# Design review: a minibinder against a Gcp-like domain

The surface covered by the binder was a largely helical face of a Gcp-like domain-containing protein from the bacterial candidate phyla. Leucine, valine and isoleucine side chains lay along it, bordered by charged residues and loops. The 85-residue starting design met this face with two helices and a loop.

Target sequence: MIITIDSRIRDSVIVELKDSEKTILKKVGSDPVDLVKALLTESKLKLSNIEKVELVNLPGSFTGLKIGASAVNTLNLVLGNIKSSNDLVFPNYGSEPNITPLQKLPSS

Starting binder: SEEEEALRKLLLALLAVSGADDVSVDVTVEGDRITITFTAPDGSSFTIQLPRAEDGLINPKRLDAETADALFAALRELVRALRRQ

The two are predicted to dock like this:
Amino acid sequence: MIITIDSRIRDSVIVELKDSEKTILKKVGSDPVDLVKALLTESKLKLSNIEKVELVNLPGSFTGLKIGASAVNTLNLVLGNIKSSNDLVFPNYGSEPNITPLQKLPSS
Amino acid sequence: SEEEEALRKLLLALLAVSGADDVSVDVTVEGDRITITFTAPDGSSFTIQLPRAEDGLINPKRLDAETADALFAALRELVRALRRQ
């Protein structure tokens, strides 16, 4: 099962639980973390039952996309899907991604 | 140790992508546990303990409910910090 986070609209975050591309449960609210937690509770799933978390990485609110990416990257790290900085999701701010954000993301 | 440094660098990269590059992180690996402490620029900090995998990263198969709750609380604080920007 996969969780998707769409945070392109700052105070109208959409979180979905999907099984093989089929939406099982959908929640809308202002806080992606609270929505993910509520979604797991309602579906009676543990976080470890989730295969991965995905960001709807299309142009939108700068703050909304940053918040969504932070949630997605943190959850995926804990789920064992991120092994290096190359696996991190970078927010899409309506243009091509910037050339490497800050030197805090070395290739090693 | 090398494992602690590698995970710390990965967490710093994650914070930088998230726009939280003013948050510092410390990592300690002890046996099958990883302790991560985040420190905000105002000096406030919070600590979580996560299960260790053999590669020095987090073992999702040993992630219990109490640990998941602590993770969500920490992540909520990160989101709130990003909203204040």

All structures and effects described here came from a structure prediction model, and real binding may differ. Each round applied mutations to the binder and compared the result with the incumbent, the leading design at that point.

## The loop and the neighbouring helices

The first round combined p.Leu12Glu, p.Leu57Gln, p.Leu63Tyr and p.Leu82Tyr, and the predicted outcome was a large loss. The variant could not be placed reliably on the target. Binder Leu63 had rested against target Leu47 and Val78, Leu57 against target Lys83, and Leu82 against target Lys66 and Ile67; Leu12 had no regular partner. The tyrosines may have been too bulky, but no single mutation could be blamed.

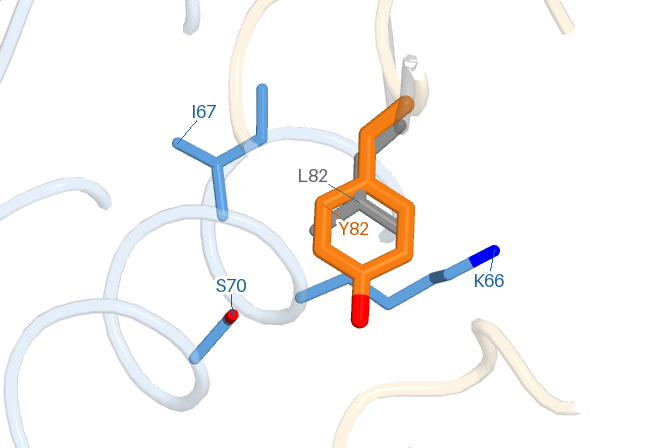
Binder p.Leu82Tyr near target Lys66, Ile67 and Ser70, with the old side chain gray, the new one orange and target residues blue. Each close-up shows one of several predicted models, with close polar atoms joined by dashes; a bond that most other predictions lack is treated as absent in the text.

With p.Ala16Asp, p.Val17Ile, p.Gly19Ser and p.Leu82Arg applied in round two, binding was expected to weaken sharply. Again no dependable complex emerged. Binder Val17 had touched target Phe90, Gly19 had only grazed target Lys66, and Ala16 had no lasting contact. Arginine at binder position 82 would bring positive charge toward target Lys66, one plausible cost.

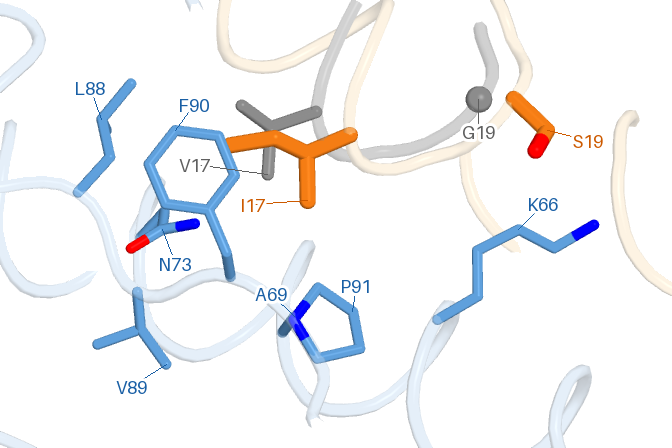
Binder p.Val17Ile and p.Gly19Ser, with target Lys66, Asn73, Leu88 and Phe90.

Round three's set, p.Ala16Leu, p.Asp55Leu and p.Leu63Asp, was modelled as strongly affinity-reducing. Its placement was uncertain, but the chemistry suggested two liabilities. Binder Asp55 could no longer form its salt bridge with target Lys83 once it became leucine, and position 63 offered a carboxylate to the nonpolar target residues Leu47 and Val78.

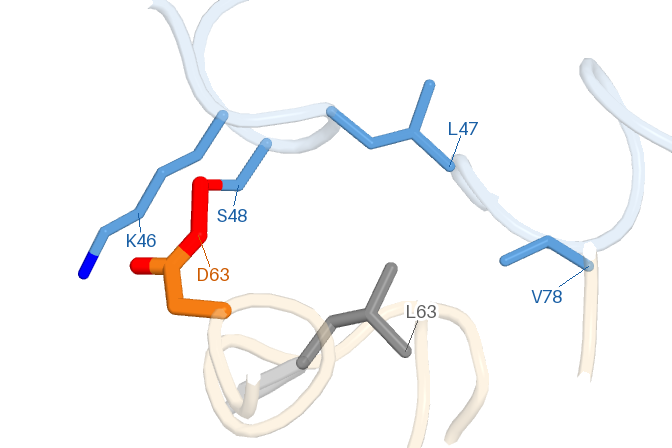
Binder p.Leu63Asp beside target Lys46, Leu47, Ser48 and Val78.

Introduced together in round four, p.Leu10Gln, p.Val17His, p.Leu63Asn and p.Val79Tyr severely impaired predicted binding. Binder Leu10 had nestled among target Leu77, Ile82 and Ser84, and binder Val79 against target Val33 and Ile67. Every mutation put a polar group where there had been only hydrocarbon. That could have been costly, since polar groups give up water on burial, though the model settled on no arrangement that would show it.

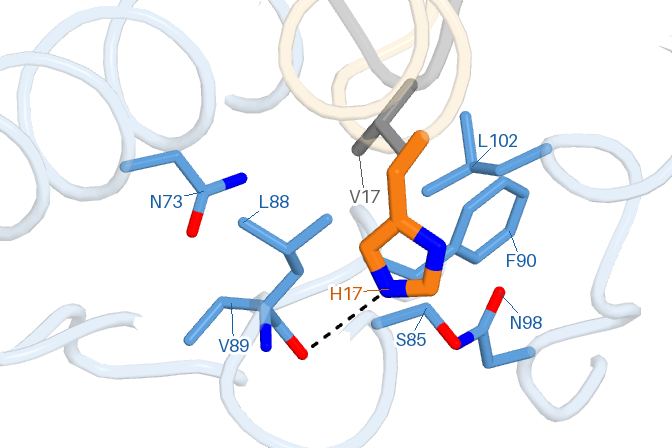
Binder p.Val17His among target Asn73, Leu88, Val89 and Phe90.

Round five tried p.Leu11Met, p.Ala13Ile and p.Leu63Tyr, which greatly reduced computed binding. Binder Leu11 had leaned on target Leu77, while Ala13 had just reached target Ser85 and Leu88. Isoleucine might have crowded that edge, and tyrosine at 63 was again a suspect. Without a trustworthy complex, the explanations could not be separated.

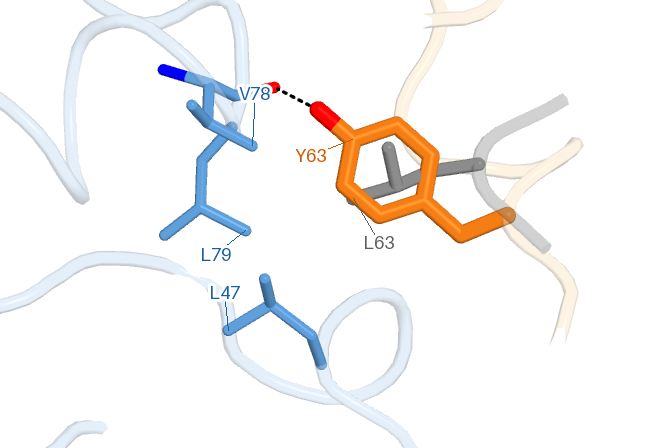
Binder p.Leu63Tyr next to target Leu47, Val78 and Leu79.

## The helix faces and their polar rim

In round six, p.Leu14Ile, p.Leu71Tyr, p.Phe72Leu and p.Arg83Lys yielded what was predicted to be a much looser binder. Binder Phe72 had spanned target Val33, Val36, Lys37, Leu40, Leu47 and Leu75, whereas leucine reached only Val33 and Lys37. Binder Tyr71 added hydrogen bonds to the backbone of target Thr74 and Leu75, and binder Ile14 and Lys83 kept their predecessors' partners. Binder Leu82 also lost touch with target Ile67. The lost ring was the likeliest cause, and the new contacts evidently did not compensate.

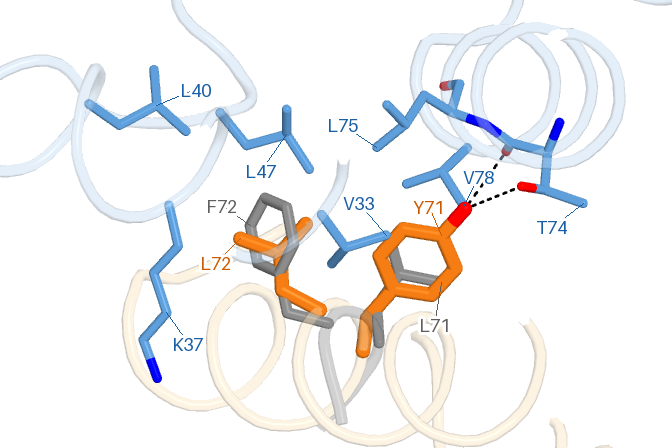
Binder p.Phe72Leu and p.Leu71Tyr against target Val33, Lys37, Leu40, Leu47, Thr74, Leu75 and Val78.

For p.Leu14Phe, p.Ser18Glu, p.Asp21Pro and p.Leu82Val, in round seven, the computed result was a heavy loss. The binder's position became indeterminate. Its Leu14 had fitted against target Asn73, Leu77 and Leu88, and its Ser18 against target Ser70, so larger side chains may have held the first helix away. Binder Asp21 had no stable partner, but proline could have altered its loop.

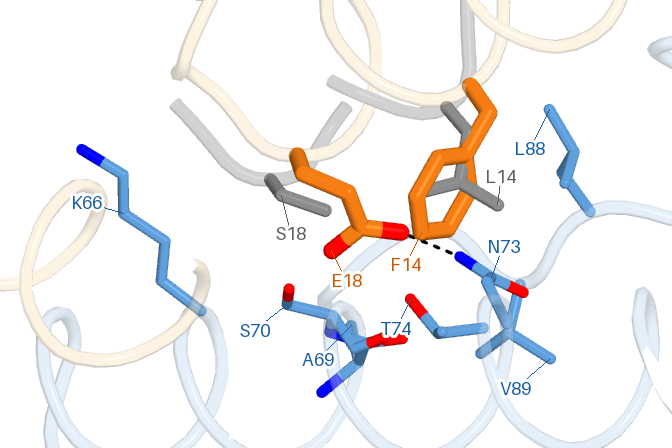
Binder p.Leu14Phe and p.Ser18Glu facing target Lys66, Ser70, Asn73, Thr74 and Leu88.

When round eight applied p.Asp21Asn, p.Leu57Phe, p.Leu63Lys and p.Arg83Tyr, the modelled association weakened drastically, leaving no credible docking. Binder Arg83 had hydrogen-bonded to the backbone of target Ser30 while lying against target Ile67, a reach that rigid tyrosine might not reproduce. Lysine at binder position 63 also put a charge into a nonpolar contact.

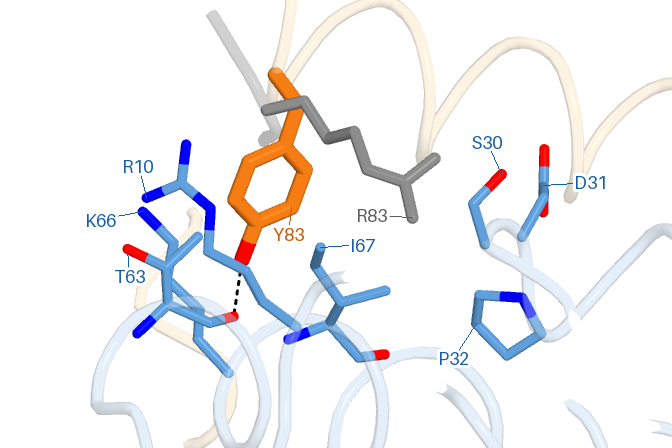
Binder p.Arg83Tyr near target Arg10, Ser30, Asp31, Pro32 and Ile67.

Round nine tested p.Ser18Val alone, and it was predicted to enhance affinity. Binder Ser18 had touched only target Ser70; valine kept that contact and extended to target Lys66 and Ala69. A compact nonpolar side chain apparently suited the alanine methyl and the hydrocarbon stem of the lysine. The gain belonged to this mutation, and the variant became the incumbent.

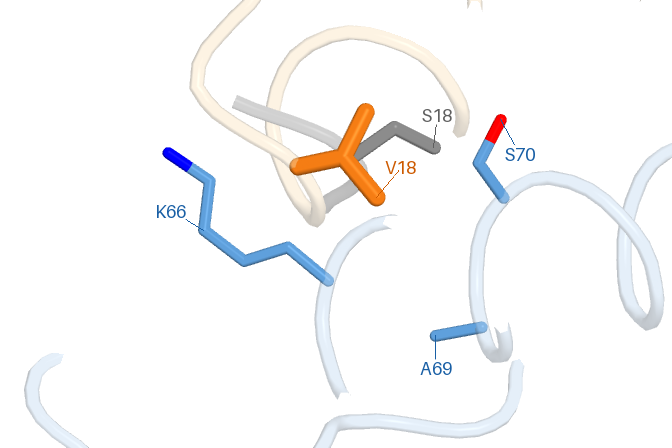
Binder p.Ser18Val against target Lys66, Ala69 and Ser70.

Added to that design in round ten, p.Val18Ile, p.Phe72Ala, p.Leu75Ala and p.Arg83Lys badly impaired expected binding. No reliable fit remained. Binder Leu75 had contacted target Val33, Ala71, Thr74 and Leu75, so trimming it along with Phe72 probably hollowed out the middle of the interface. The incumbent's Arg83 had also formed a salt bridge with target Asp31. Any effect of binder Ile18 was obscured.

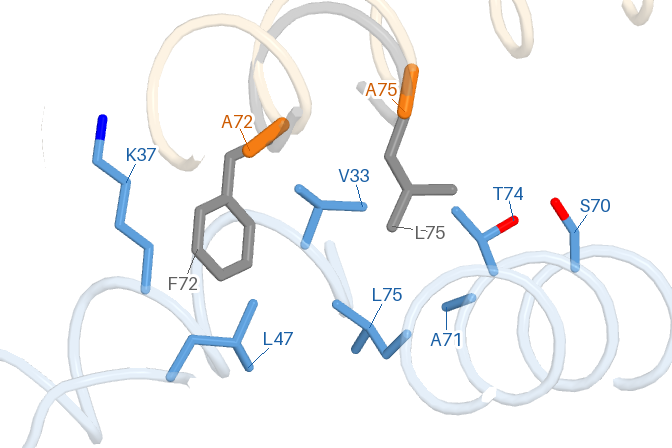
Binder p.Phe72Ala and p.Leu75Ala, overlaid on the earlier design's pose, with target Val33, Lys37, Leu47, Ala71, Thr74 and Leu75.

## The surface around target Leu77 and Leu88

Round eleven's p.Leu11Ile, p.Val17Thr and p.Leu71Phe lowered predicted binding relative to the incumbent. Binder Ile11 only brushed target Leu77, which leucine had met fully. Binder Thr17 stayed against target Leu88 and Phe90 but presented a hydroxyl to them. Binder Phe71 broadened its contact from target Val78 to Leu47, Thr74 and Leu75, yet binder Phe72 lost target Val33 and binder Arg83 lost its salt bridge. Gains at one position may have been paid for at others.

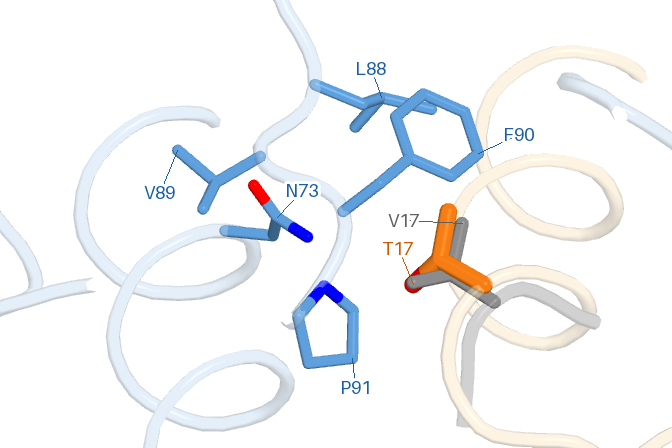
Binder p.Val17Thr beside target Asn73, Leu88, Phe90 and Pro91.

In round twelve, p.Leu57Asp, p.Ile58Tyr, p.Pro60Val and p.Leu78Ser gave a far looser binder in the model, with no well-defined placement. Binder Ile58 had covered target Leu77 and Val78, binder Pro60 had met target Leu79, and binder Leu78 had skimmed target Ser70. Replacing the proline and its neighbours may have reshaped the loop, outweighing any attraction between binder Asp57 and target Lys83.

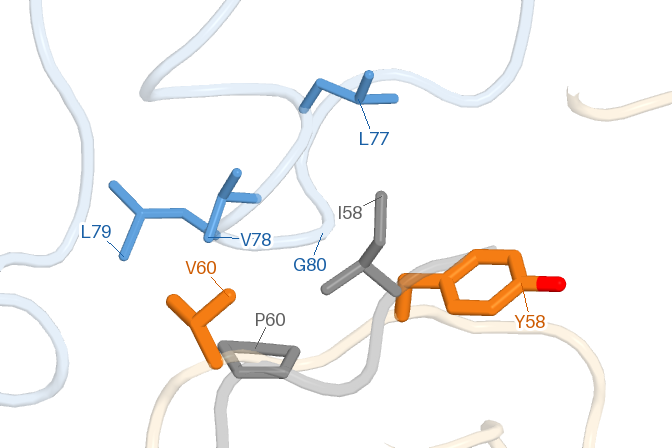
Binder p.Pro60Val and p.Ile58Tyr along target Leu77, Val78, Leu79 and Gly80.

The predicted outcome of round thirteen, p.Leu14Gln by itself, was a loss. Glutamine retained the leucine's contacts with target Asn73 and Leu88 and added hydrogen bonds to target Ser70 and Thr74. Those bonds presumably failed to repay the cost of taking an amide out of water. Polar neighbours on the target did not make this a good site for glutamine.

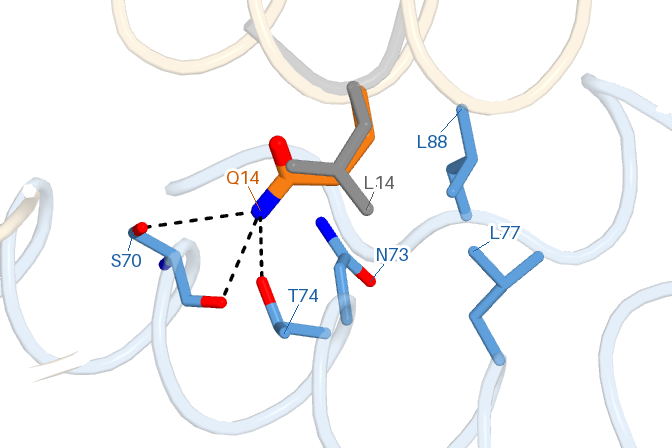
Binder p.Leu14Gln among target Ser70, Asn73, Thr74, Leu77 and Leu88.

## The patch around target Val33 and Lys37

With p.Leu11Lys, p.Asp69Glu and p.Phe72Arg in round fourteen, binding was expected to fall steeply. The complex could not be resolved with confidence. Binder Asp69 had paired with target Lys37, and glutamate at least preserved its charge. More likely culprits were binder Lys11 facing target Leu77, and binder Arg72 carrying positive charge into a hydrophobic patch beside target Lys37.

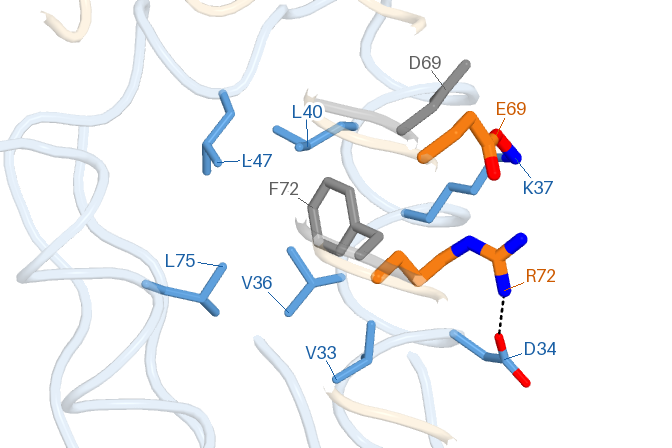
Binder p.Phe72Arg and p.Asp69Glu near target Val33, Asp34, Lys37, Leu40 and Leu47.

Round fifteen's combination of p.Leu10Ala, p.Val17Glu, p.Phe72Leu and p.Leu82Arg was computed to reduce affinity greatly. It too lacked a convincing bound arrangement. It shrank the binder side chains facing target Leu77 and Val33, and placed charges toward target Phe90 and Ile67. Both helices probably lost nonpolar contact at once.

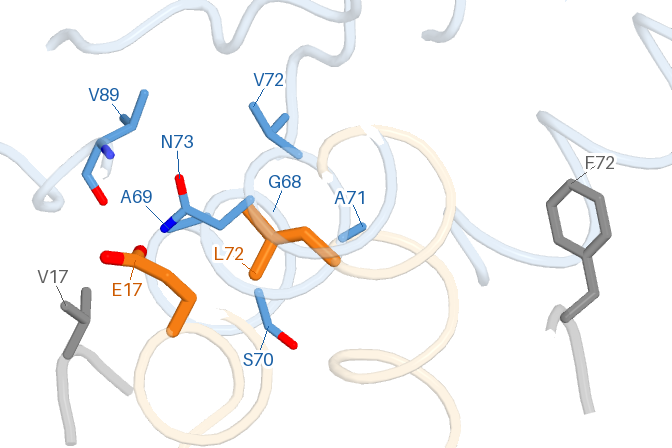
Binder p.Phe72Leu and p.Val17Glu, superposed on the earlier design's pose, with target Ala69, Ser70, Ala71, Asn73 and Val89.

## The helix ends and the strands

Introduced in round sixteen, p.Val17Ile, p.Ser24Ala, p.Val79Ile and p.Leu82Ile improved predicted binding. Binder Ile17 added target Pro91 to Leu88 and Phe90, and binder Ile79 added target Pro32 to Ile67. Binder Ile82 kept target Lys66 and Ile67, while Ala24 made no regular contact. Slightly longer hydrophobic side chains seemed to fill the edges, although credit could not be divided. The gain came despite the loss of binder Asp55's salt bridge and of Val18's contact with target Ala69. It also suggested that p.Val17Ile had not driven round two's loss. This variant became the incumbent.

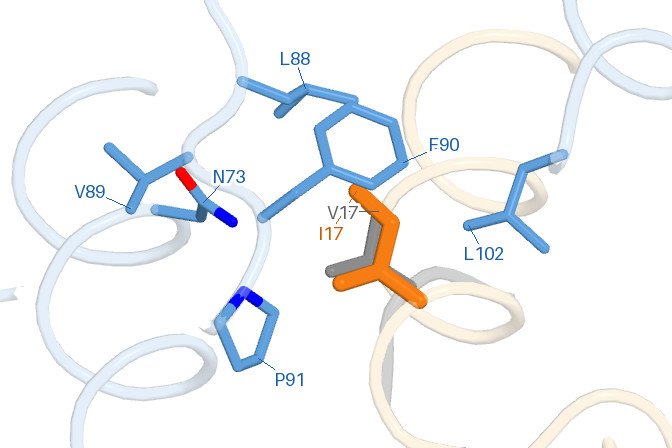
Binder p.Val17Ile against target Leu88, Val89, Phe90 and Pro91.

Round seventeen brought p.Ala40Phe, p.Ser44Arg and p.Thr67Glu, which raised expected binding further. None of these binder positions touched the target consistently, before or after. Elsewhere, binder Leu50 gained contact with target Val78 as binder Leu63 lost it, and binder Leu71 and Leu75 parted from target Thr74 and Ser70, respectively. The contacts did not explain the gain, which may have arisen within the binder's own fold. These mutations were kept.

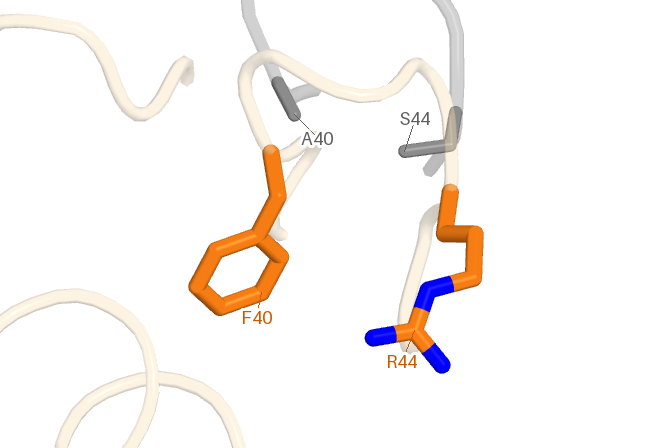
Binder p.Ala40Phe and p.Ser44Arg, with no target residue close enough to be drawn.

## The assembled interface

The design from round seventeen was the best overall, with a confidently modelled interface and predicted binding far better than the starting design's. It carried p.Val17Ile, p.Ser18Val, p.Ser24Ala, p.Ala40Phe, p.Ser44Arg, p.Thr67Glu, p.Val79Ile and p.Leu82Ile.

Final binder: SEEEEALRKLLLALLAIVGADDVAVDVTVEGDRITITFTFPDGRSFTIQLPRAEDGLINPKRLDAEEADALFAALRELIRAIRRQ

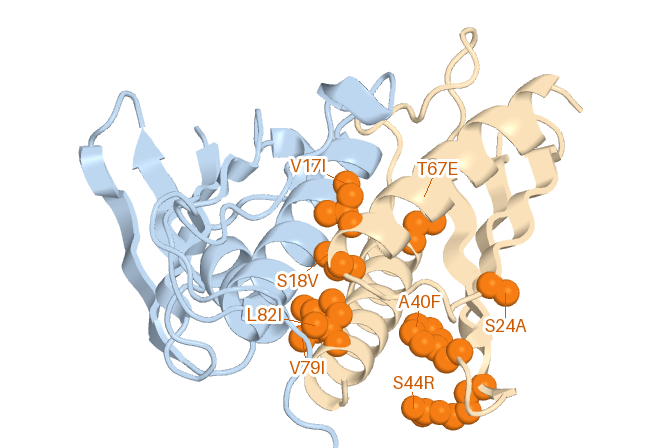
The final complex, with the target pale blue, the binder pale orange and side chains that differ from the start as orange spheres.

The predictions favored continuous nonpolar coverage of this target. On the binder's first helix, that meant leucines at 7, 10 and 11 over target Leu77, Leu14 against target Asn73 and Leu88, Ile17 against target Leu88, Phe90 and Pro91, and Val18 beside target Lys66 and Ser70. On the second, it meant an aromatic Phe72 over target Val33, Val36 and Lys37, Leu75 against target Ala71 and Thr74, and isoleucines at 79 and 82 around target Ile67. Binder Ile58 and Pro60 covered target Leu77 through Leu79.

Polar contacts in the favored design lay at the rim: binder Arg76 with target Asp31 and Asp34, binder Arg83 with the backbone of target Ser30, and binder Gln85 with target Lys66.

The predictions argued against trading nonpolar contacts for charges or amides, even when hydrogen bonds formed. Every variant that replaced binder Phe72 or Leu63, or put an aromatic ring at 71, also fared worse, but always alongside other mutations. Only p.Ser18Val and p.Leu14Gln were tested alone, and both favored an aliphatic side chain over a polar one where the first helix met the target.